Scientist: The target is the transcriptional regulator MraZ from Litoribacter.

Target sequence: MANFLSTFECKLDAKGRLVLPAKFKAALPEVQGGELILNLDKSGCVEIHVANDYQRRIGAKISNLDEFDPKAKALRRVLMARVSEVELDSAGRMLVPKNVLVHAGIDREAVLVGVGRYIEMWSPERFKESQNSLSEEEEAELIAKYLSQ

Starting minibinder: QSFREIQREILDFLNDHHDSDWTDDEFFFTFLQANGYDDISPDARAALKRQFLADLRQFRERLAQQ

Folding the sequences together gives this model.
Amino acid sequence: MANFLSTFECKLDAKGRLVLPAKFKAALPEVQGGELILNLDKSGCVEIHVANDYQRRIGAKISNLDEFDPKAKALRRVLMARVSEVELDSAGRMLVPKNVLVHAGIDREAVLVGVGRYIEMWSPERFKESQNSLSEEEEAELIAKYLSQ
Amino acid sequence: QSFREIQREILDFLNDHHDSDWTDDEFFFTFLQANGYDDISPDARAALKRQFLADLRQFRERLAQQ
């Protein structure tokens, strides 16, 4: 199972190509590790997942939504519309689709943050804003709530 | 890393990415990250930058002759 750690500032070219940092590429599984999923998160970042891991954890849950319930069908459509498949080429690049760049507010620079099971991709401005989203008191409260024991 | 191994990495990177519209500094920055050289001493970084930019210039000259 992949374990992505560290934060990198990355440059995109005019076509939207991004070279994955060596540390993240090394954390990919050897088999089909270059097959990736981009998921548009409501926070305004993009999640980058190993495709097989995404399918096991999240894709299976979406597949189990009731296909005869109109609201479950609508939820499936909403969730799947946020998902794009991408593949790393032999040079370790991926082409980020335009709609993904627009969603994240990314032009020529991105911040890639390893958060364990996947990578988050942010515009530099939004990443800075996200770092200020919790006060020190809120952080301490959440640590006690979720990480105690 | 030997000089020969680093030179090969630079040439491979340039073969793969020469069609990008990055500035020379962006090319070098991306090379460092793609090959795991992003956390080296300032002196080593400066020496590697000089080698990279020289190789980039030579690479472009060879392409222009084709």

Colleague: All structures and effects on binding here are computed rather than measured, so they may be mistaken.

Scientist: What does Trp22Asn do? The binder's Trp22, in a loop, lies against the target's Lys11, Leu12 and Asp13 and hydrogen-bonds to the Leu12 backbone.

Colleague: It is a large predicted loss, and the model can no longer place the binder reliably. Asparagine can donate a hydrogen bond, but probably cannot replace the broad ring covering that strand.

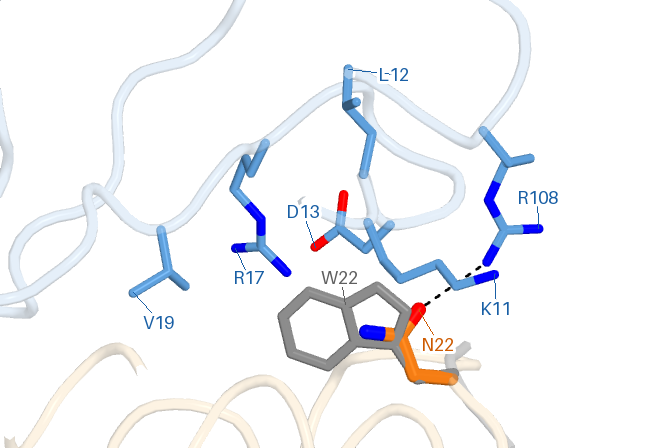
Trp22Asn near the target's Lys11, Leu12 and Asp13, with the old side chain gray, the new one orange and target residues blue. Here and below, any dashes link polar atoms that lie close in one sampled model; the description keeps to bonds found in a majority of the models.

Scientist: And Asn35Phe, in the binder's second helix? Asn35 only grazes the target's Ala22.

Colleague: The prediction is essentially unchanged, so the baseline, our best design so far, stays. Phenylalanine also just grazes Ala22, apparently finding little surface to bury.

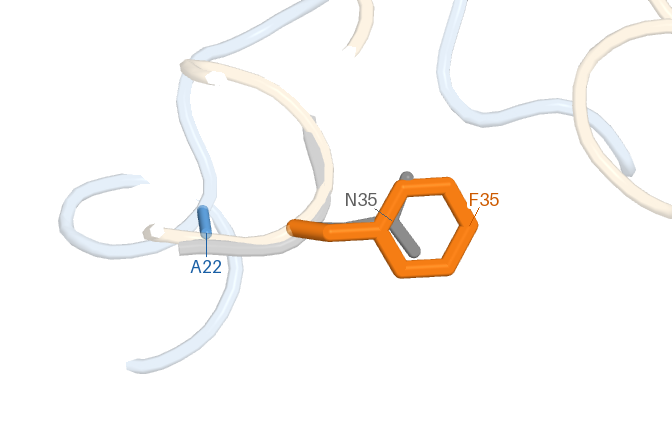
Asn35Phe beside the target's Ala22.

Scientist: The binder's loop residue Asp19 forms salt bridges with the target's Arg17 and Arg93. What about Asp19Trp?

Colleague: That design comes out far behind in the prediction, with no dependable binding arrangement. The likely cause is putting a bulky neutral ring where a small acid pairs with positive charges.

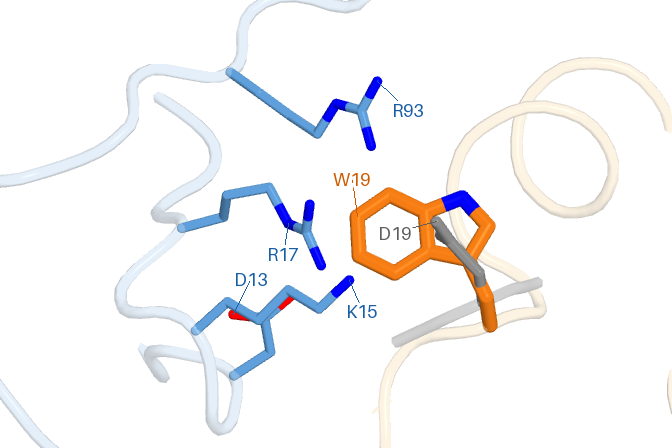
Asp19Trp with the target's Asp13, Lys15, Arg17 and Arg93.

Scientist: How does Asn35His fare, given Asn35's faint contact with the target's Ala22?

Colleague: It is predicted to be tolerated, without benefit. Histidine makes the same glancing contact, suggesting that this position is too peripheral for its chemistry to matter much.

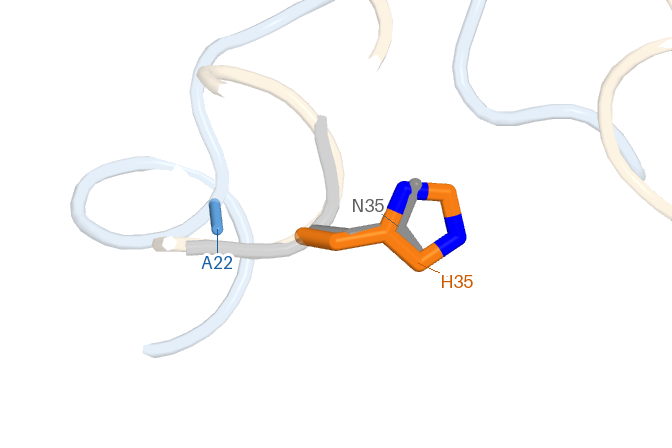
Asn35His beside the target's Ala22.

Scientist: In the binder's first helix, His17 rests against the target's Arg93. What happens with His17Arg?

Colleague: The design is less likely to bind, by the model. The new arginine leaves Arg93 to contact the target's Ala91 and hydrogen-bond to its backbone. A positive side chain may be unwelcome beside the positive Arg93.

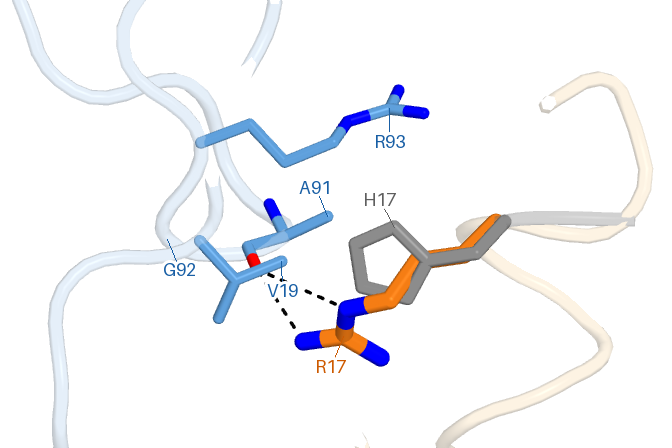
His17Arg with the target's Val19, Ala91, Gly92 and Arg93.

Scientist: What of Asp38Asn? Asp38, in a binder loop, just brushes the target's Phe8.

Colleague: It comes out level in the prediction. Asparagine brushes Phe8 too, so the negative charge seems to contribute little here.

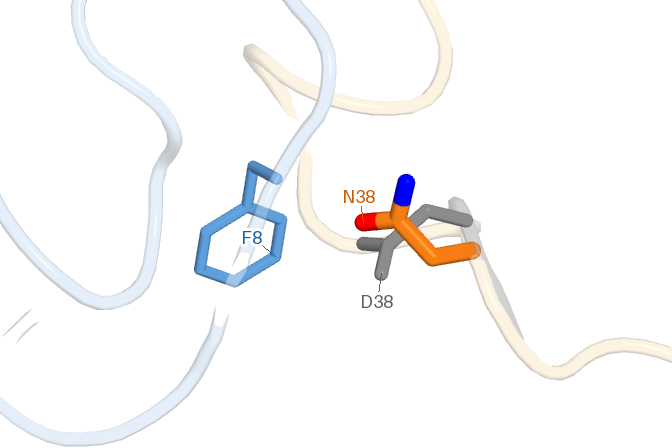
Asp38Asn beside the target's Phe8.

Scientist: Ala34, in the binder's second helix, lightly touches the target's Val19, Leu20 and Ala22. How about Ala34Phe?

Colleague: It is predicted to be damaging. The ring presses against the target's Val19, Lys25 and Ala91, while the binder's His17 gains contact with Ala91 and a hydrogen bond to its backbone. Extra contacts need not mean a better fit, and the ring may disturb how the helix sits.

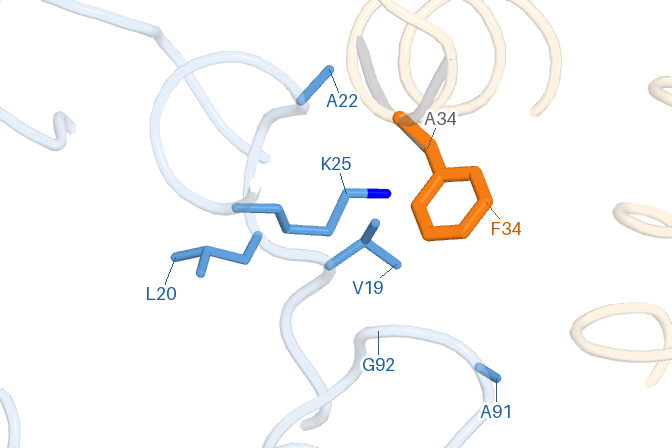
Ala34Phe with the target's Val19, Leu20, Ala22, Lys25 and Ala91.

Scientist: What does His17Val do, replacing the histidine that leans on the target's Arg93?

Colleague: It gives a predicted gain and becomes the baseline. Valine keeps the Arg93 contact, and the binder's Asp16 gains hydrogen bonds to the target's Ser90 and the backbone of Ala91. A compact, uncharged side chain may let this helix settle better than histidine or arginine does.

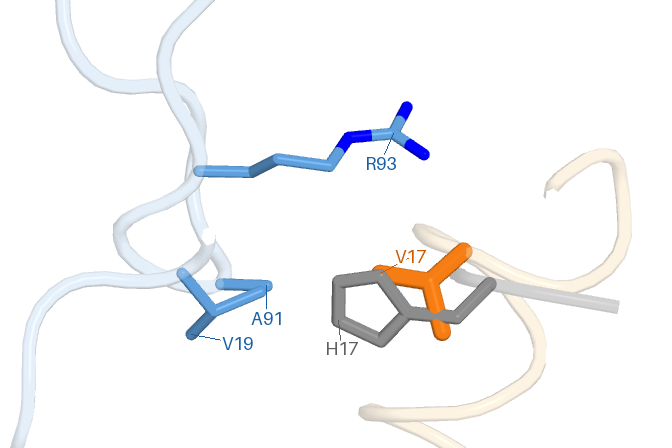
His17Val with the target's Val19, Ala91 and Arg93.

Scientist: And Trp22Gln? The tryptophan still covers the target's Lys11 through Asp13 and bonds to the Leu12 backbone.

Colleague: The predicted loss is large, and the binder's placement becomes uncertain. Glutamine reaches farther than asparagine yet fares similarly, which suggests that the site needs the ring's flat surface as well as a hydrogen-bond donor.

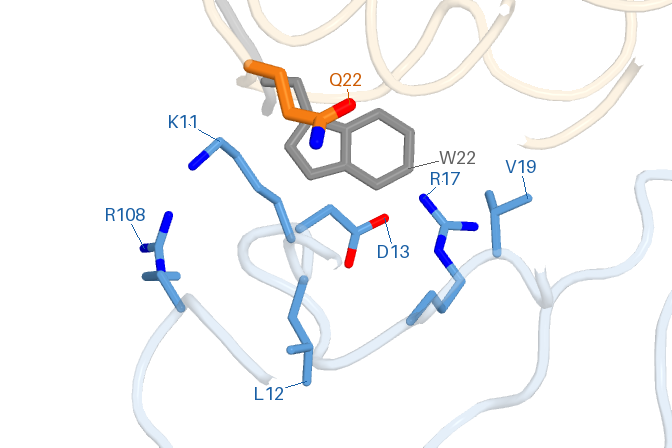
Trp22Gln with the target's Lys11, Leu12, Asp13 and Val19.

Scientist: What about Ala34Leu, where the alanine skims the target's Val19, Leu20 and Ala22?

Colleague: By the model, it is much less likely to bind. Leucine sits against Val19, but the binder's Asp16 loses its hydrogen bonds to the target's Ser90 and Ala91. As with phenylalanine, added bulk probably shifts the binder, though the contacts don't explain why leucine costs more.

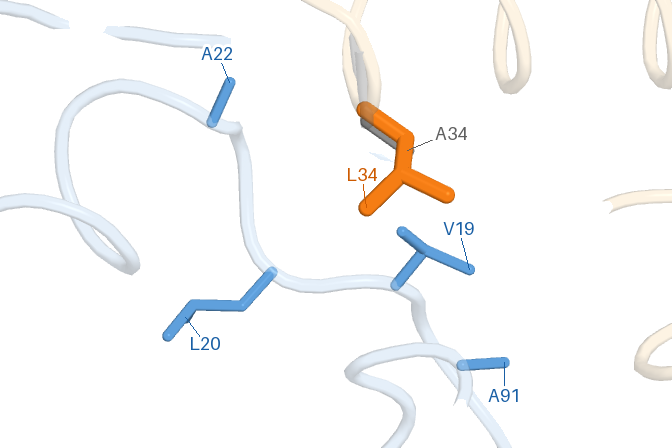
Ala34Leu with the target's Val19, Leu20, Ala22 and Ala91.

Scientist: In the same binder helix, Gln33 contacts the target's Phe8 and hydrogen-bonds to the Glu9 backbone, while its own backbone bonds to that of the target's Ala22. How does Gln33Asn do?

Colleague: It comes out ahead in the prediction and joins Val17 in the baseline. Asparagine preserves that hydrogen bonding and nestles against the target's Pro21, while the binder's Asp38 takes up the Phe8 contact. The shorter amide may allow a snugger fit.

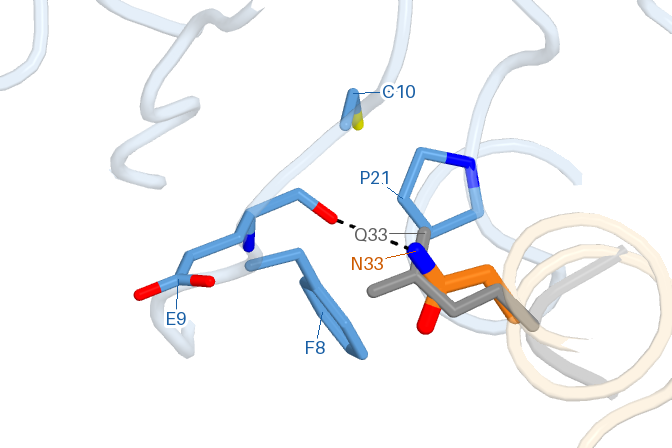
Gln33Asn with the target's Phe8, Glu9, Cys10 and Pro21.

Scientist: Asp55, in the binder's third helix, has no lasting contact with the target. What does Asp55Glu change?

Colleague: Hardly anything, by the model, and the baseline stands. Glutamate keeps the charge and also stays clear of the target.

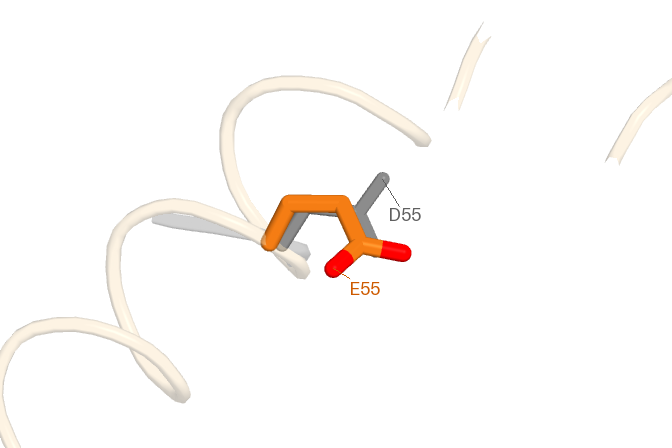
Asp55Glu, with no target residue near enough to draw.

Scientist: And Asp43Glu? Asp43 is in that helix too, without a persistent target contact.

Colleague: The mutation is predicted to be neutral. The longer acid finds no partner on the target either, which probably explains the indifference.

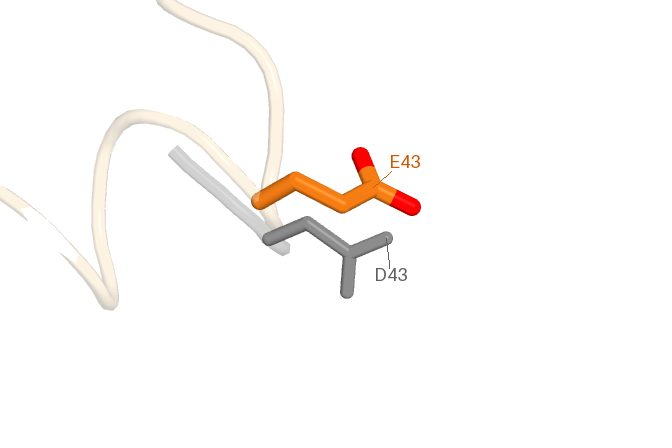
Asp43Glu, with no target residue in range.

Scientist: What happens with Asp19Leu, at the aspartate that bridges the target's Arg17 and Arg93?

Colleague: That is a predicted loss. Leucine forms no salt bridges and only brushes Arg17. The binder's Val17 also loses touch with Arg93, and hydrogen bonds disappear from its Asp16 to the target's Ser90 and from its Ser20 to Arg93. Alongside the tryptophan result, this suggests the acid holds the surrounding stretch in place.

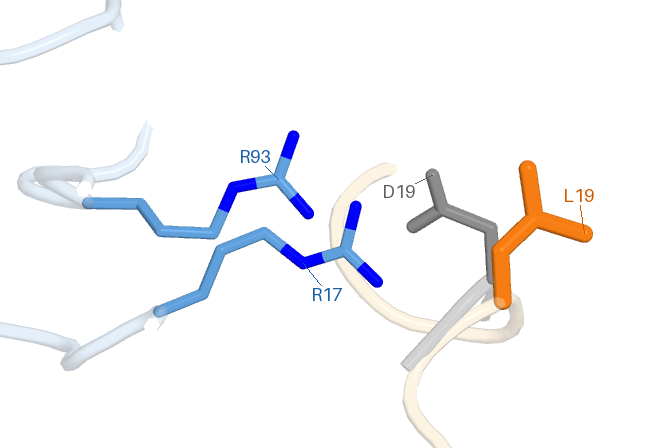
Asp19Leu with the target's Arg17 and Arg93.

Scientist: How about Asp21Pro? The binder's loop residue Asp21 sits near the like-charged Asp13 of the target, touches Ala14, hydrogen-bonds to its backbone and forms a salt bridge with Arg108.

Colleague: It is predicted to be severely damaging, leaving no trustworthy model of the complex. Proline removes the possible repulsion, but it cannot form the salt bridge, lacks a backbone NH and restricts the loop's shape. This design cannot separate those effects.

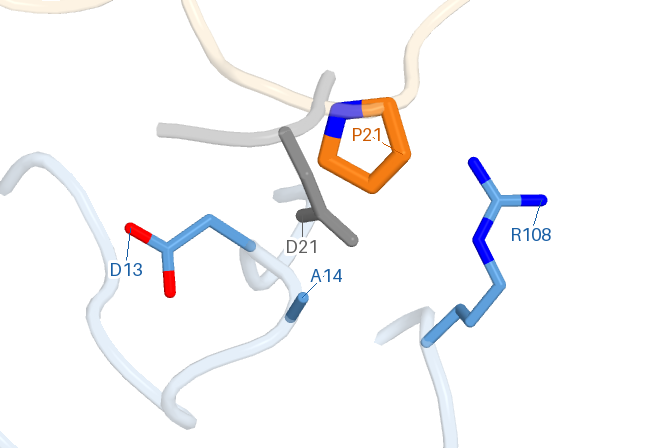
Asp21Pro with the target's Asp13, Ala14 and Arg108.

Scientist: Asp16, in the binder's first helix, hydrogen-bonds to the target's Ser90, contacts Ala91 and bonds through its backbone to Arg93. What does Asp16Gly do?

Colleague: It is predicted to be advantageous, and the baseline now carries Gly16, Val17 and Asn33. Only the backbone bond to Arg93 remains, so the contacts don't explain the gain. Glycine may allow a more comfortable backbone shape near the loop. It also casts doubt on Asp16's hydrogen bonds as the reason for earlier outcomes.

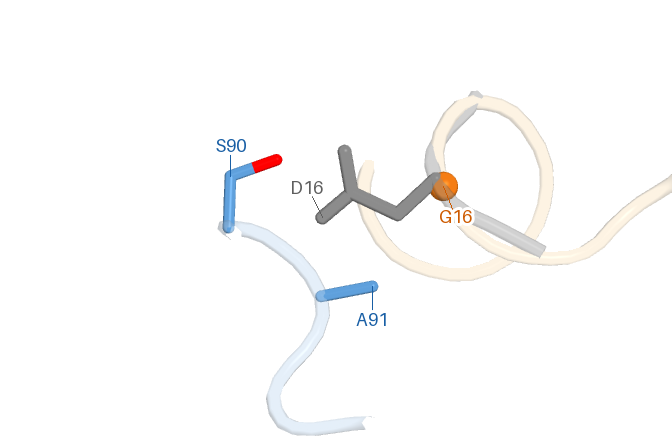
Asp16Gly with the target's Ser90 and Ala91.

Scientist: And Ser20Thr? The binder's Ser20, in the loop, lies against the target's Asp13 and hydrogen-bonds to both Asp13 and Arg93.

Colleague: The design falls behind in the prediction. Threonine still touches Asp13 but loses those hydrogen bonds, and the binder's Val17 parts from Arg93. A new bond from the binder's Asp19 backbone to the target's Arg17, and contact between Trp22 and the target's Val19, don't compensate. The extra methyl probably turns the hydroxyl away from its partners.

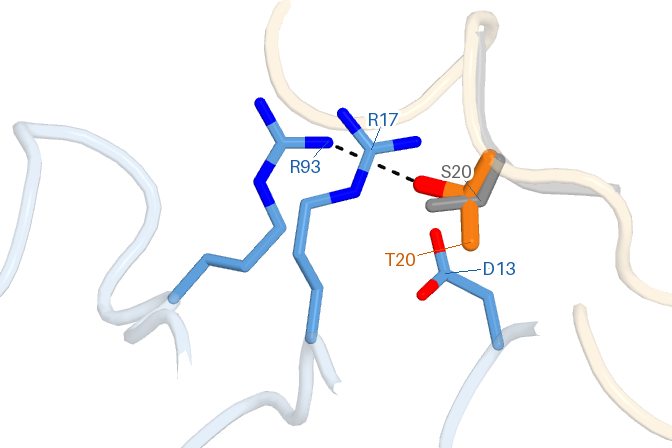
Ser20Thr with the target's Asp13, Arg17 and Arg93.

Scientist: What does Ala34Leu do on this baseline, where the alanine lightly touches the target's Val19 and Ala22?

Colleague: It again brings a large predicted loss. Leucine meets Val19, but the binder's Asn33 loses the target's Pro21, and its Asp38 loses Phe8. With Asp16 already gone, crowding around position 34 is the likelier common cause.

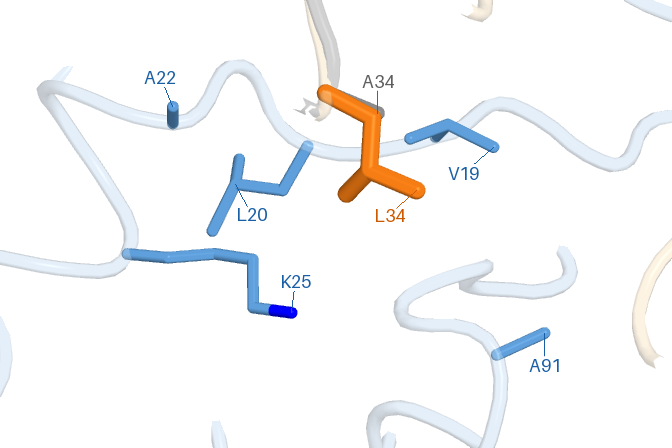
Ala34Leu with the target's Val19, Leu20, Ala22, Lys25 and Ala91.

Scientist: Thr30, in the binder's second helix, rests on the target's Val19. How does Thr30Ile fare?

Colleague: It is predicted to be tolerated but no better, so threonine stays. Isoleucine contacts the target's Lys11 as well as Val19, and the binder's Trp22 also reaches Val19. Either branched side chain seems to cover this spot adequately.

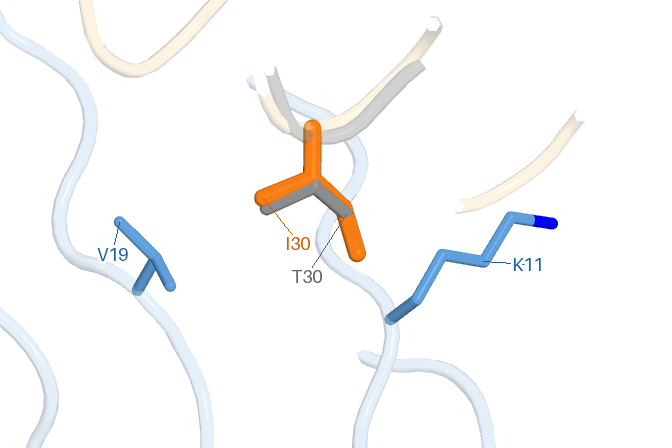
Thr30Ile with the target's Lys11 and Val19.

Scientist: Which design is best overall?

Colleague: The one combining Asp16Gly, His17Val and Gln33Asn. It comes out far ahead of the start in the prediction, with a confidently modelled interface.

Final sequence: QSFREIQREILDFLNGVHDSDWTDDEFFFTFLNANGYDDISPDARAALKRQFLADLRQFRERLAQQ

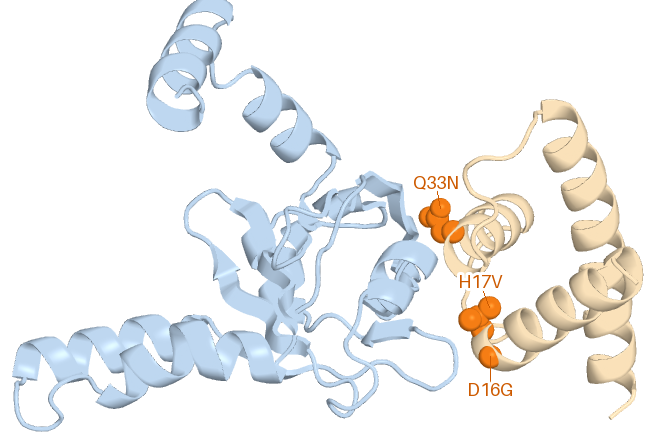
The final complex, with the target pale blue, the binder pale orange and side chains that differ from the start as orange spheres.

Scientist: So what does this target want from a binder?

Colleague: The predictions favor an interface built around the binder's loop. That means an acid at 19 for the target's Arg17 and Arg93, a small hydroxyl at 20 for Asp13 and Arg93, aspartate at 21 for Ala14 and Arg108, and tryptophan at 22 across Lys11 to Asp13. Just before the loop, they favor glycine at 16 and a compact, neutral valine at 17.

In the binder's second helix, they favor a short amide at 33 for the target's Glu9 backbone and Pro21, a small residue at 34, and either threonine or isoleucine at 30. The binder's Glu26 and Phe29 also rest on the target's Lys11, but are untested. Binder positions 35, 38, 43 and 55 appear indifferent to the mutations tried.

By the model, the things to avoid in the binder are bulk at 34, arginine at 17, hydrophobic replacements at 19, threonine at 20, proline at 21 and amides in place of Trp22.